# Side-chain substitutions in a minibinder against a fungal stress-response A/B barrel protein

The target is a fungal stress-response A/B barrel domain-containing protein.

Target sequence: MSQNYVHRVTLFKIPKVEDQEALLAKYKVAQKEALKNGKPYIVAVDAGQTKEDARNQGYTVCAKSTFASMEDFEYYDKTCEAHKKIRAFAASVNQGSMMVFFRSVVLPEAA

Starting binder sequence: SEEERQVRLYHELEARIKELSDRGDYDEAYELAMSPEYQRAQQYIERDLARRHGPAAVAGVAQ

Co-folded model of the target and the binder:
């Protein structure tokens, strides 16, 4: 197993529950539908509605995607049609978003 | 009124974004969704909702 993953976390301010559910439905199939050179390439996709908490700042949906390399992250970010579909829908219904990406420093061994 | 015009524009642009996405034109849909015109209209929807239902209707989008 690779220990040098690139993690992408995106938070969305999506006020309507129906829109939250529609976005999550797209994430639900993203790992299977997202193809690079005709093959699935995303290591993991997790997404859900945020839990009630005074600190959530209005973010209602969180998604986390895991990539084997920076090349795969950049393909997702700039080229991947499955992501373009997600990005377009999210842009039409959110009132703000943030995205961060990183490699974890909390690993027993990095690749 | 300007508010009414912007609310109508929002619905027109929302429908156009959906049409573009439904036919697979995701880059075009994204660009329209990010356009200043759409984002401005979207803010009028937020104000219109708050005016009709009060600040509590939009308070779930906390900072």
């Amino acid at each position: 197993m690779s220990q040098n993953y690139v993690h992408r976390v995106t938070l969305f301010k999506i006020p309507k529950v129906e829109d939250q559910e529609a976005l999550l439905a797209k994430y639900k199939v993203a790992q299977k539908e997202a193809l690079k050179n005709g093959k699935p390439y995303i290591v993991a996709v997790d997404a859900g509605q945020t839990k009630e908490d005074a600190r959530n700042q209005g973010y209602t949906v969180c998604a986390k995607s895991t990539f084997a390399s920076m090349e795969d992250f950049e393909y997702y970010d700039k080229t991947c049609e499955a992501h373009k579909k997600i990005r377009a829908f999210a842009a039409s219904v959110n009132q703000g978003s943030m995205m961060v990406f990183f490699r974890s420093v909390v690993l027993p061994e990095a690749a | 009124s300007e508010e009414e015009r912007q609310v109508r524009l929002y619905h027109e642009l929302e429908a156009r974004i959906k049409e573009l996405s439904d036919r697979g034109d995701y880059d075009e849909a994204y660009e329209l969704a990010m356009s200043p015109e759409y984002q401005r209209a979207q803010q009028y929807i937020e104000r219109d909702l708050a005016r009709r239902h009060g600040p509590a209707a939009v308070a779930g989008v906390a900072q």

All structures and outcomes here are computed predictions, not experimental measurements.

## 1. I45->Y

Binder I45, in helix 3, has no stable contact with the target. If we introduce I45->Y, what we expect to see is looser binding. The variant cannot be placed reliably on the target, so contacts do not explain the loss. The starting design remains the current lead.

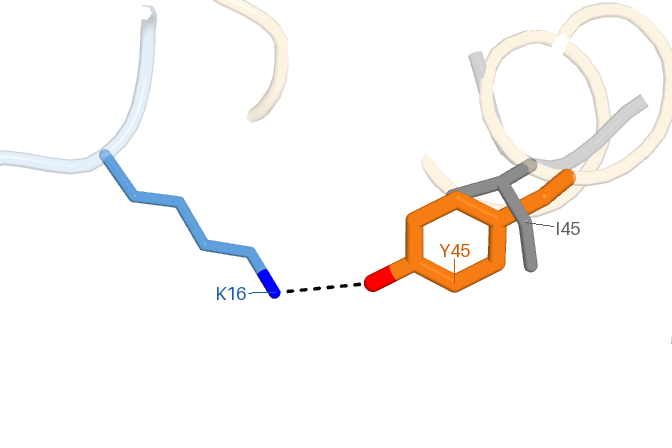
I45->Y near target K16, with the old side chain in gray, the new one in orange and the target in blue. Each close-up shows one of several predicted models, with close polar atoms joined by dashes; only those that persist from model to model count as bonds in the text.

## 2. Q63->Y

Q63 ends the binder's terminal loop and grazes target K13 and Q57. With Q63->Y, the binder likely ranks below the current lead. No dependable pose emerges; a bulky ring may suit these polar neighbors less well than a flexible amide. Q63 stays.

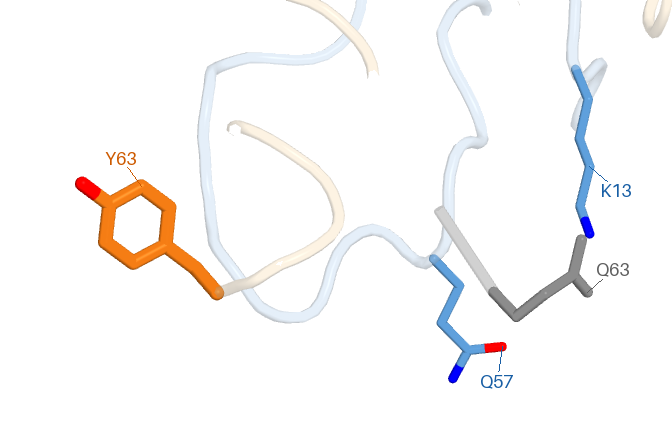
Q63->Y, overlaid on the earlier pose, with target K13 and Q57.

## 3. E14->Y

Binder E14, in helix 1, makes no lasting target contact. Following E14->Y, the binder is predicted to bind more tightly, and this variant becomes the current lead. The pose shifts, and the tyrosine brushes target D19, F89, S92 and V93. Its ring plausibly suits this partly nonpolar patch, and removing a negative charge near target D19 may also help.

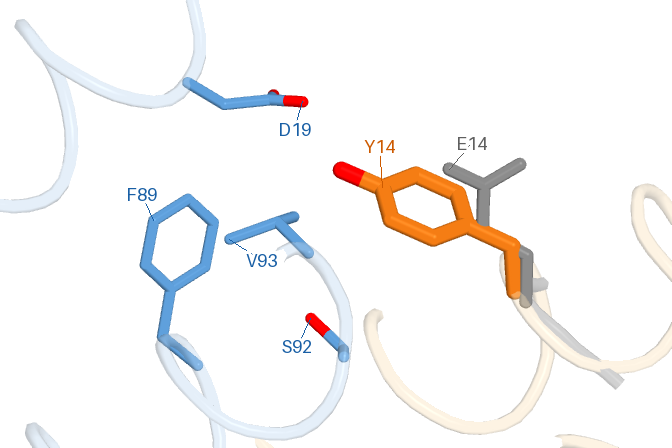
E14->Y with target D19, F89, S92 and V93.

## 4. M34->F

Binder M34, in helix 2, rests against target A91. The prediction for M34->F, in summary, is a large setback. No convincing complex forms in the model. Methionine can bend around the alanine's methyl group, whereas a rigid ring probably cannot fit so close to the target helix. We keep M34.

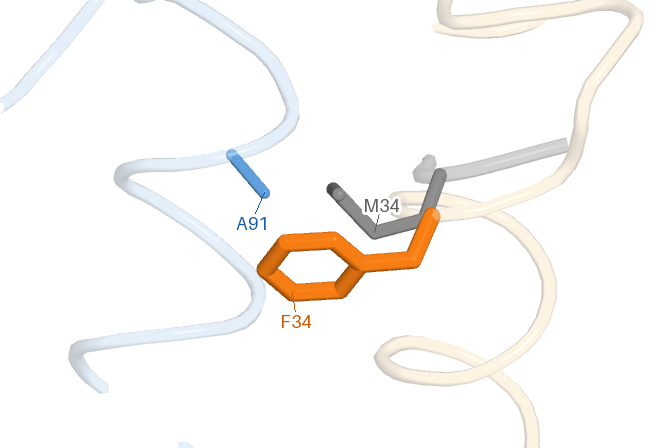
M34->F with target A91.

## 5. E46->L

Binder E46, in helix 3, lies against target Q95 and hydrogen-bonds to it. The E46->L variant is predicted to be better able to bind, and takes over as the current lead. The binder repositions: L46 contacts target P15 and Q95, and binder V61 also reaches P15. Nonpolar contact with the proline ring seems to outweigh the lost hydrogen bond.

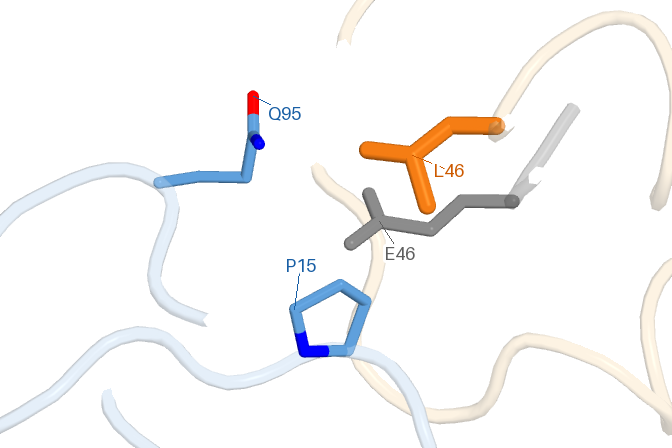
E46->L with target P15 and Q95, the old binder overlaid on the new pose.

## 6. I17->D/L46->E

Binder I17, in helix 1, sits against target S92, while binder L46 meets target P15 and Q95. For I17->D/L46->E, computed binding is far lower, and neither substitution is kept. The variant has no trustworthy pose. The lead from variant 3 did have one and differs only at position 17, which suggests that aspartate adds its own penalty, perhaps by burying a charge.

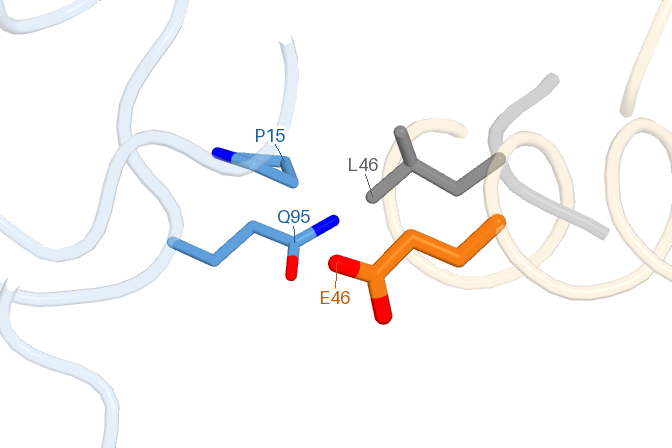
L46->E with target P15 and Q95.

## 7. L49->Y

Binder L49, in helix 3, only skims target K16. If we introduce L49->Y, we expect roughly steady binding, so the current lead stands. The ring lies against K16, and binder Q42 gains a hydrogen bond to target Q95. Added contacts do not always bring a predicted benefit.

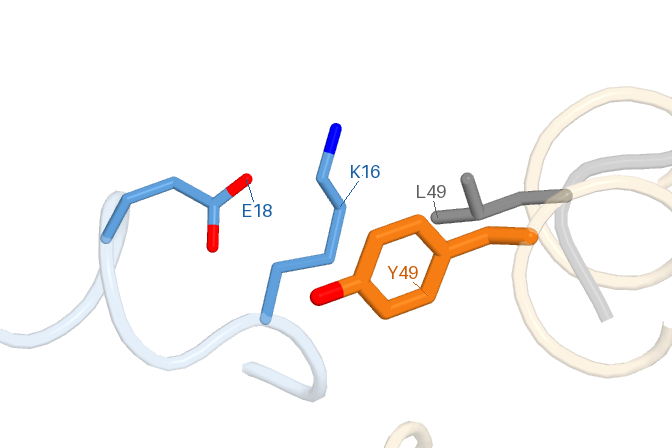
L49->Y with target K16 and E18.

## 8. A33->L/V61->A

Binder A33, in helix 2, nestles against target A91 and S92, and V61, in the binder's terminal loop, touches target P15. With A33->L/V61->A, the binder likely ranks far below the current lead, and both substitutions are dropped. Its placement becomes uncertain. Leucine may crowd the target helix, or alanine may give up useful contact with the proline; this variant alone cannot separate the two.

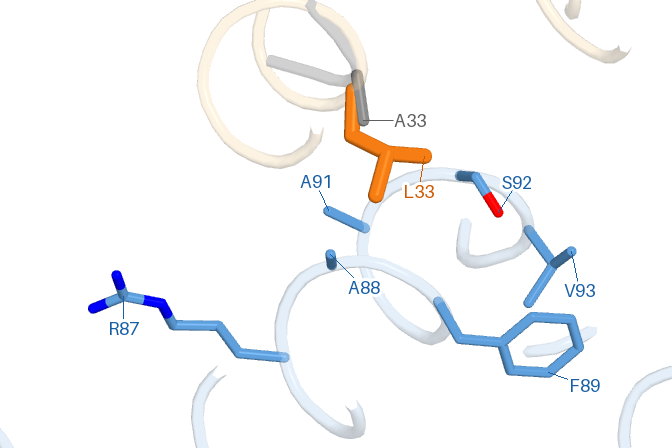
A33->L, overlaid on the earlier pose, with target R87, A88, F89, A91, S92 and V93.

## 9. M34->F

Binder M34 still contacts target A91 in the current lead, which now carries L46. Following M34->F, the binder is predicted to bind far less tightly, so methionine stays. Again there is no reliable pose. The same result in two backgrounds points to a local problem of shape.

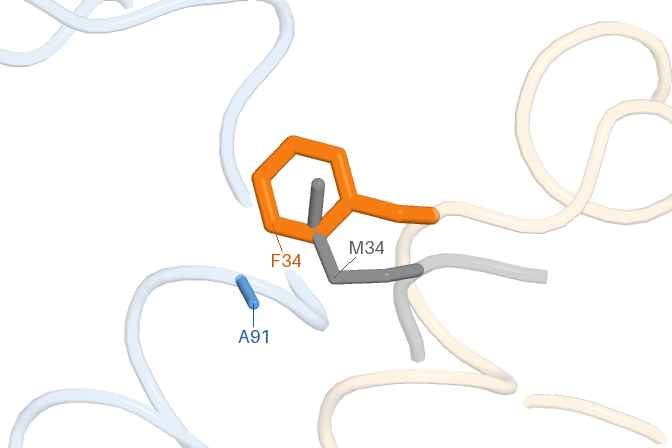
M34->F beside target A91.

## 10. Y26->E

Binder Y26, in helix 2, lies along target K84 and K85. In summary, Y26->E is a large predicted setback, and Y26 is retained. The model finds no clear binding arrangement. Although glutamate complements the lysines' charge, their long hydrocarbon stems apparently favor the broad surface of a ring.

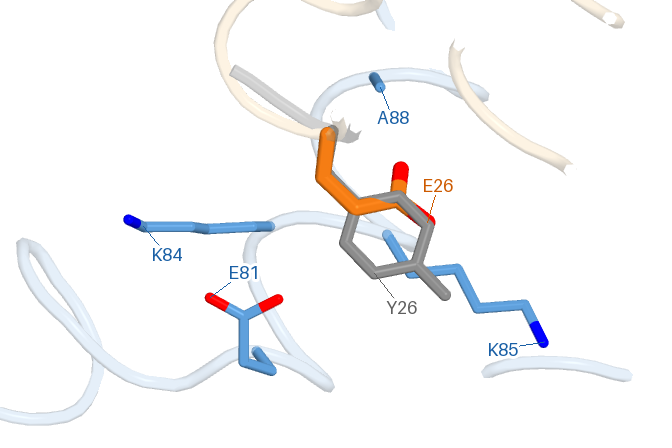
Y26->E, overlaid on the earlier pose, with target E81, K84, K85 and A88.

## 11. L46->F

Binder L46 leans on target P15 and Q95. The L46->F variant is expected to be about as able to bind as the current lead, which keeps leucine. The pose adjusts, and phenylalanine meets the same two residues. This site seems to accept nonpolar side chains of different shapes without rewarding extra bulk.

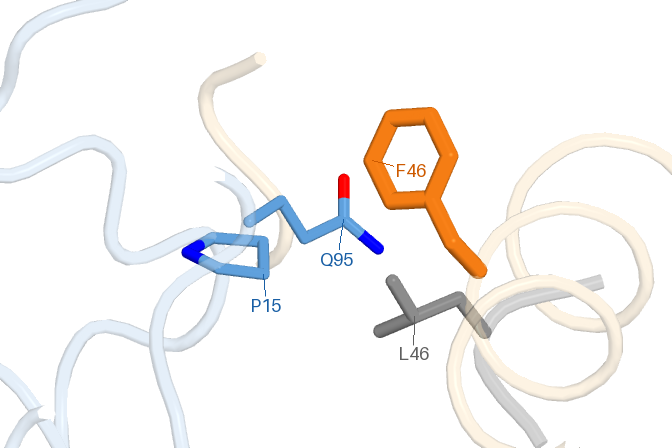
L46->F with target P15 and Q95.

## 12. A33->R

Binder A33 presents just a methyl group to target A91 and S92. For A33->R, modelled binding is far lower, and alanine stays. No credible pose remains. Both leucine and arginine accompany large losses here despite their different chemistry, so lack of room is the likely cause.

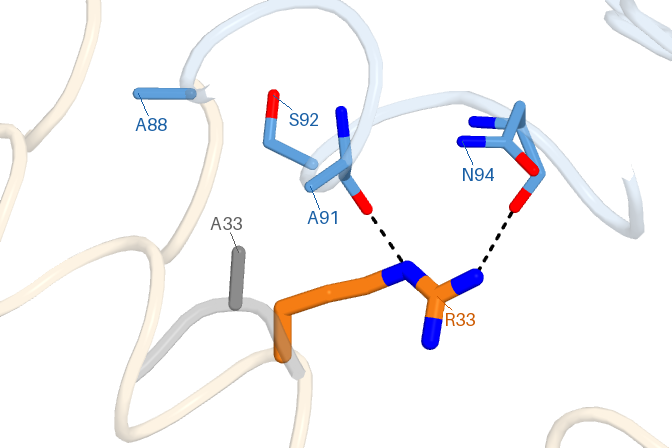
A33->R with target A88, A91, S92 and N94.

## 13. D27->Y

Binder D27, in helix 2, rests against target K84 and forms salt bridges with both K84 and R87. If we introduce D27->Y, what we expect is much looser binding, so D27 is kept. The complex is no longer well defined, probably because a bulky, neutral ring cannot replace the charge pairing.

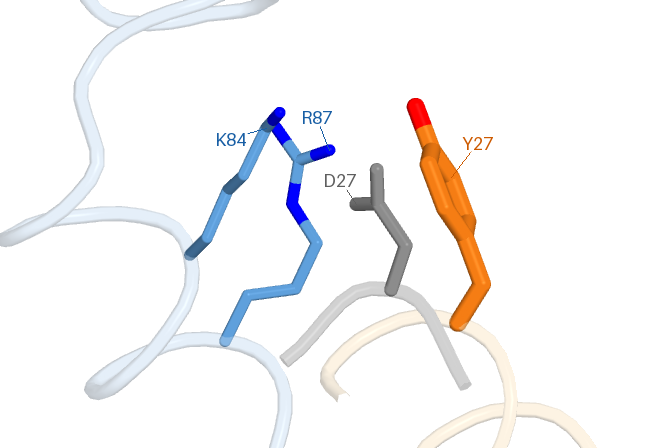
D27->Y with target K84 and R87.

## 14. V61->A

Binder V61 touches target P15 from the terminal loop. With V61->A, the binder likely ranks alongside the current lead, which is unchanged. Alanine loses the proline contact at little apparent cost. This points to A33->L as the main source of the loss in variant 8.

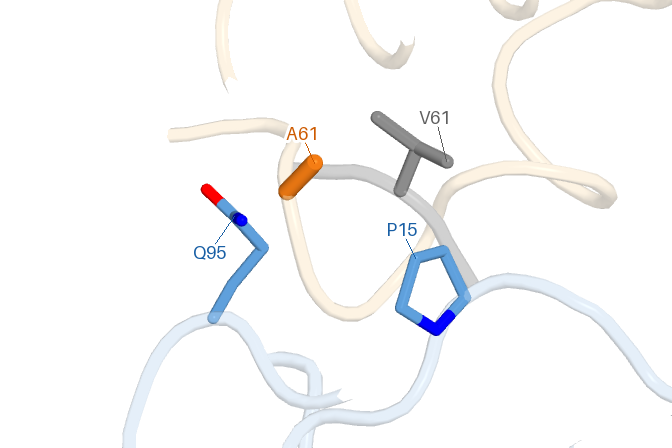
V61->A with target P15 and Q95.

## 15. D27->E

Binder D27 pairs with target K84 and R87, and glutamate carries the same charge one carbon farther out. Following D27->E, the binder is predicted to bind less tightly, so aspartate stays. E27 keeps the packing and salt bridge with K84 but loses the bridge to R87. The loss is milder than with tyrosine, suggesting that charge does part of the job and the shorter reach allows both bridges.

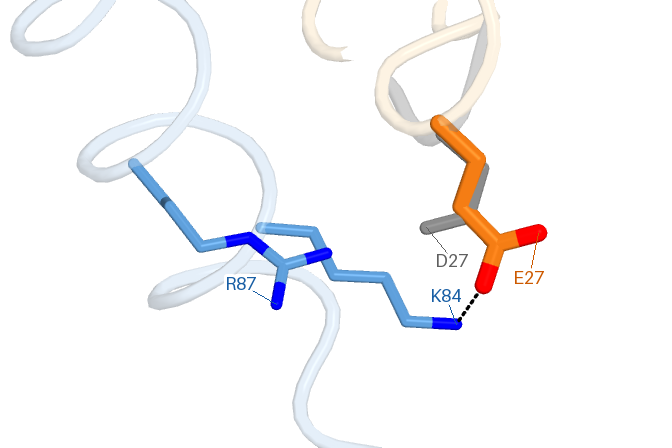
D27->E with target K84 and R87.

## 16. Y14->N

Binder Y14 makes only glancing contact with target F89, S92 and V93. The computed summary for Y14->N is a large setback, and tyrosine remains. The variant has no settled pose. A small polar amide probably covers this patch poorly, although such light contacts do not fully explain the size of the loss.

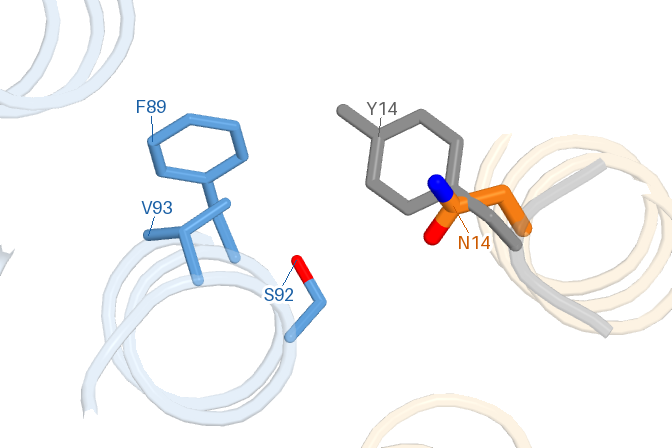
Y14->N, overlaid on the earlier pose, with target F89, S92 and V93.

## 17. I45->Y/L49->Y

Binder I45 has no consistent target partner, and L49, a turn farther along helix 3, just reaches target K16. The I45->Y/L49->Y variant is predicted to be better able to bind, and becomes the current lead. Y45 hydrogen-bonds to K16 while Y49 lies against it, and binder Q42 gains a hydrogen bond to target Q95.

The tyrosines may cooperate in holding the lysine, since L49->Y alone is neutral and I45->Y alone is unfavorable. However, that I45->Y variant lacks Y14 and L46, so the changed background could also matter.

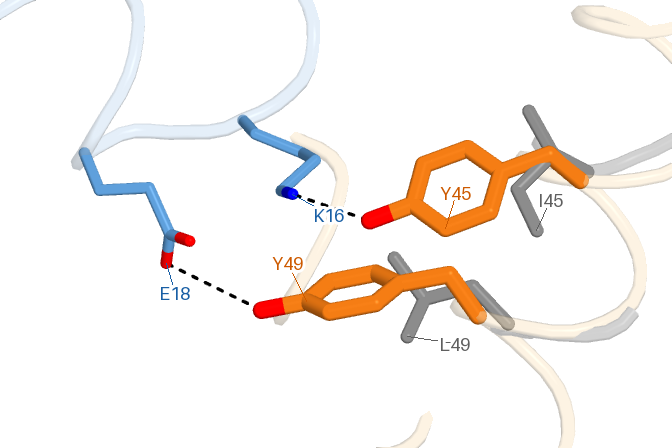
I45->Y/L49->Y with target K16 and E18.

## What this target wants from a binder

The best design overall carries E14->Y/I45->Y/E46->L/L49->Y. It has a confidently modelled interface and is predicted to bind far better than the start.

Final binder sequence: SEEERQVRLYHELYARIKELSDRGDYDEAYELAMSPEYQRAQQYYLRDYARRHGPAAVAGVAQ

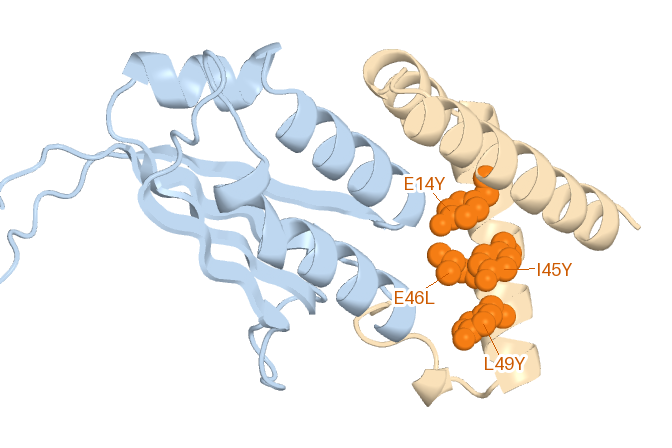
The final complex, with the target in pale blue, the binder in pale orange and side chains that differ from the start as orange spheres.

Along the target's helical stretch from E81 to V93, the predictions favor a close fit from binder helix 2. This means an aromatic Y26 against target K84 and K85, a short acidic D27 bridging target K84 and R87, and a small A33 and flexible M34 at target A91. From binder helix 1, they favor aromatic Y14 and probably nonpolar I17, both against target S92 in the final model. Binder Y30 and Y38 also contact this stretch, but no variant tests them.

Around target P15, K16 and Q95, the predictions favor leucine or phenylalanine at binder position 46, and tyrosines together at 45 and 49. Binder Q42 and Q43 supply hydrogen bonds to target Q95. The binder's terminal loop meets target P15 through V58, the A59 backbone and V61, though the V61 contact appears dispensable.

In the binder, the predictions argue against enlarging position 33, placing a ring at 27, 34 or 63, lengthening the acid at 27, or putting small polar or acidic side chains at 14, 26 and probably 17.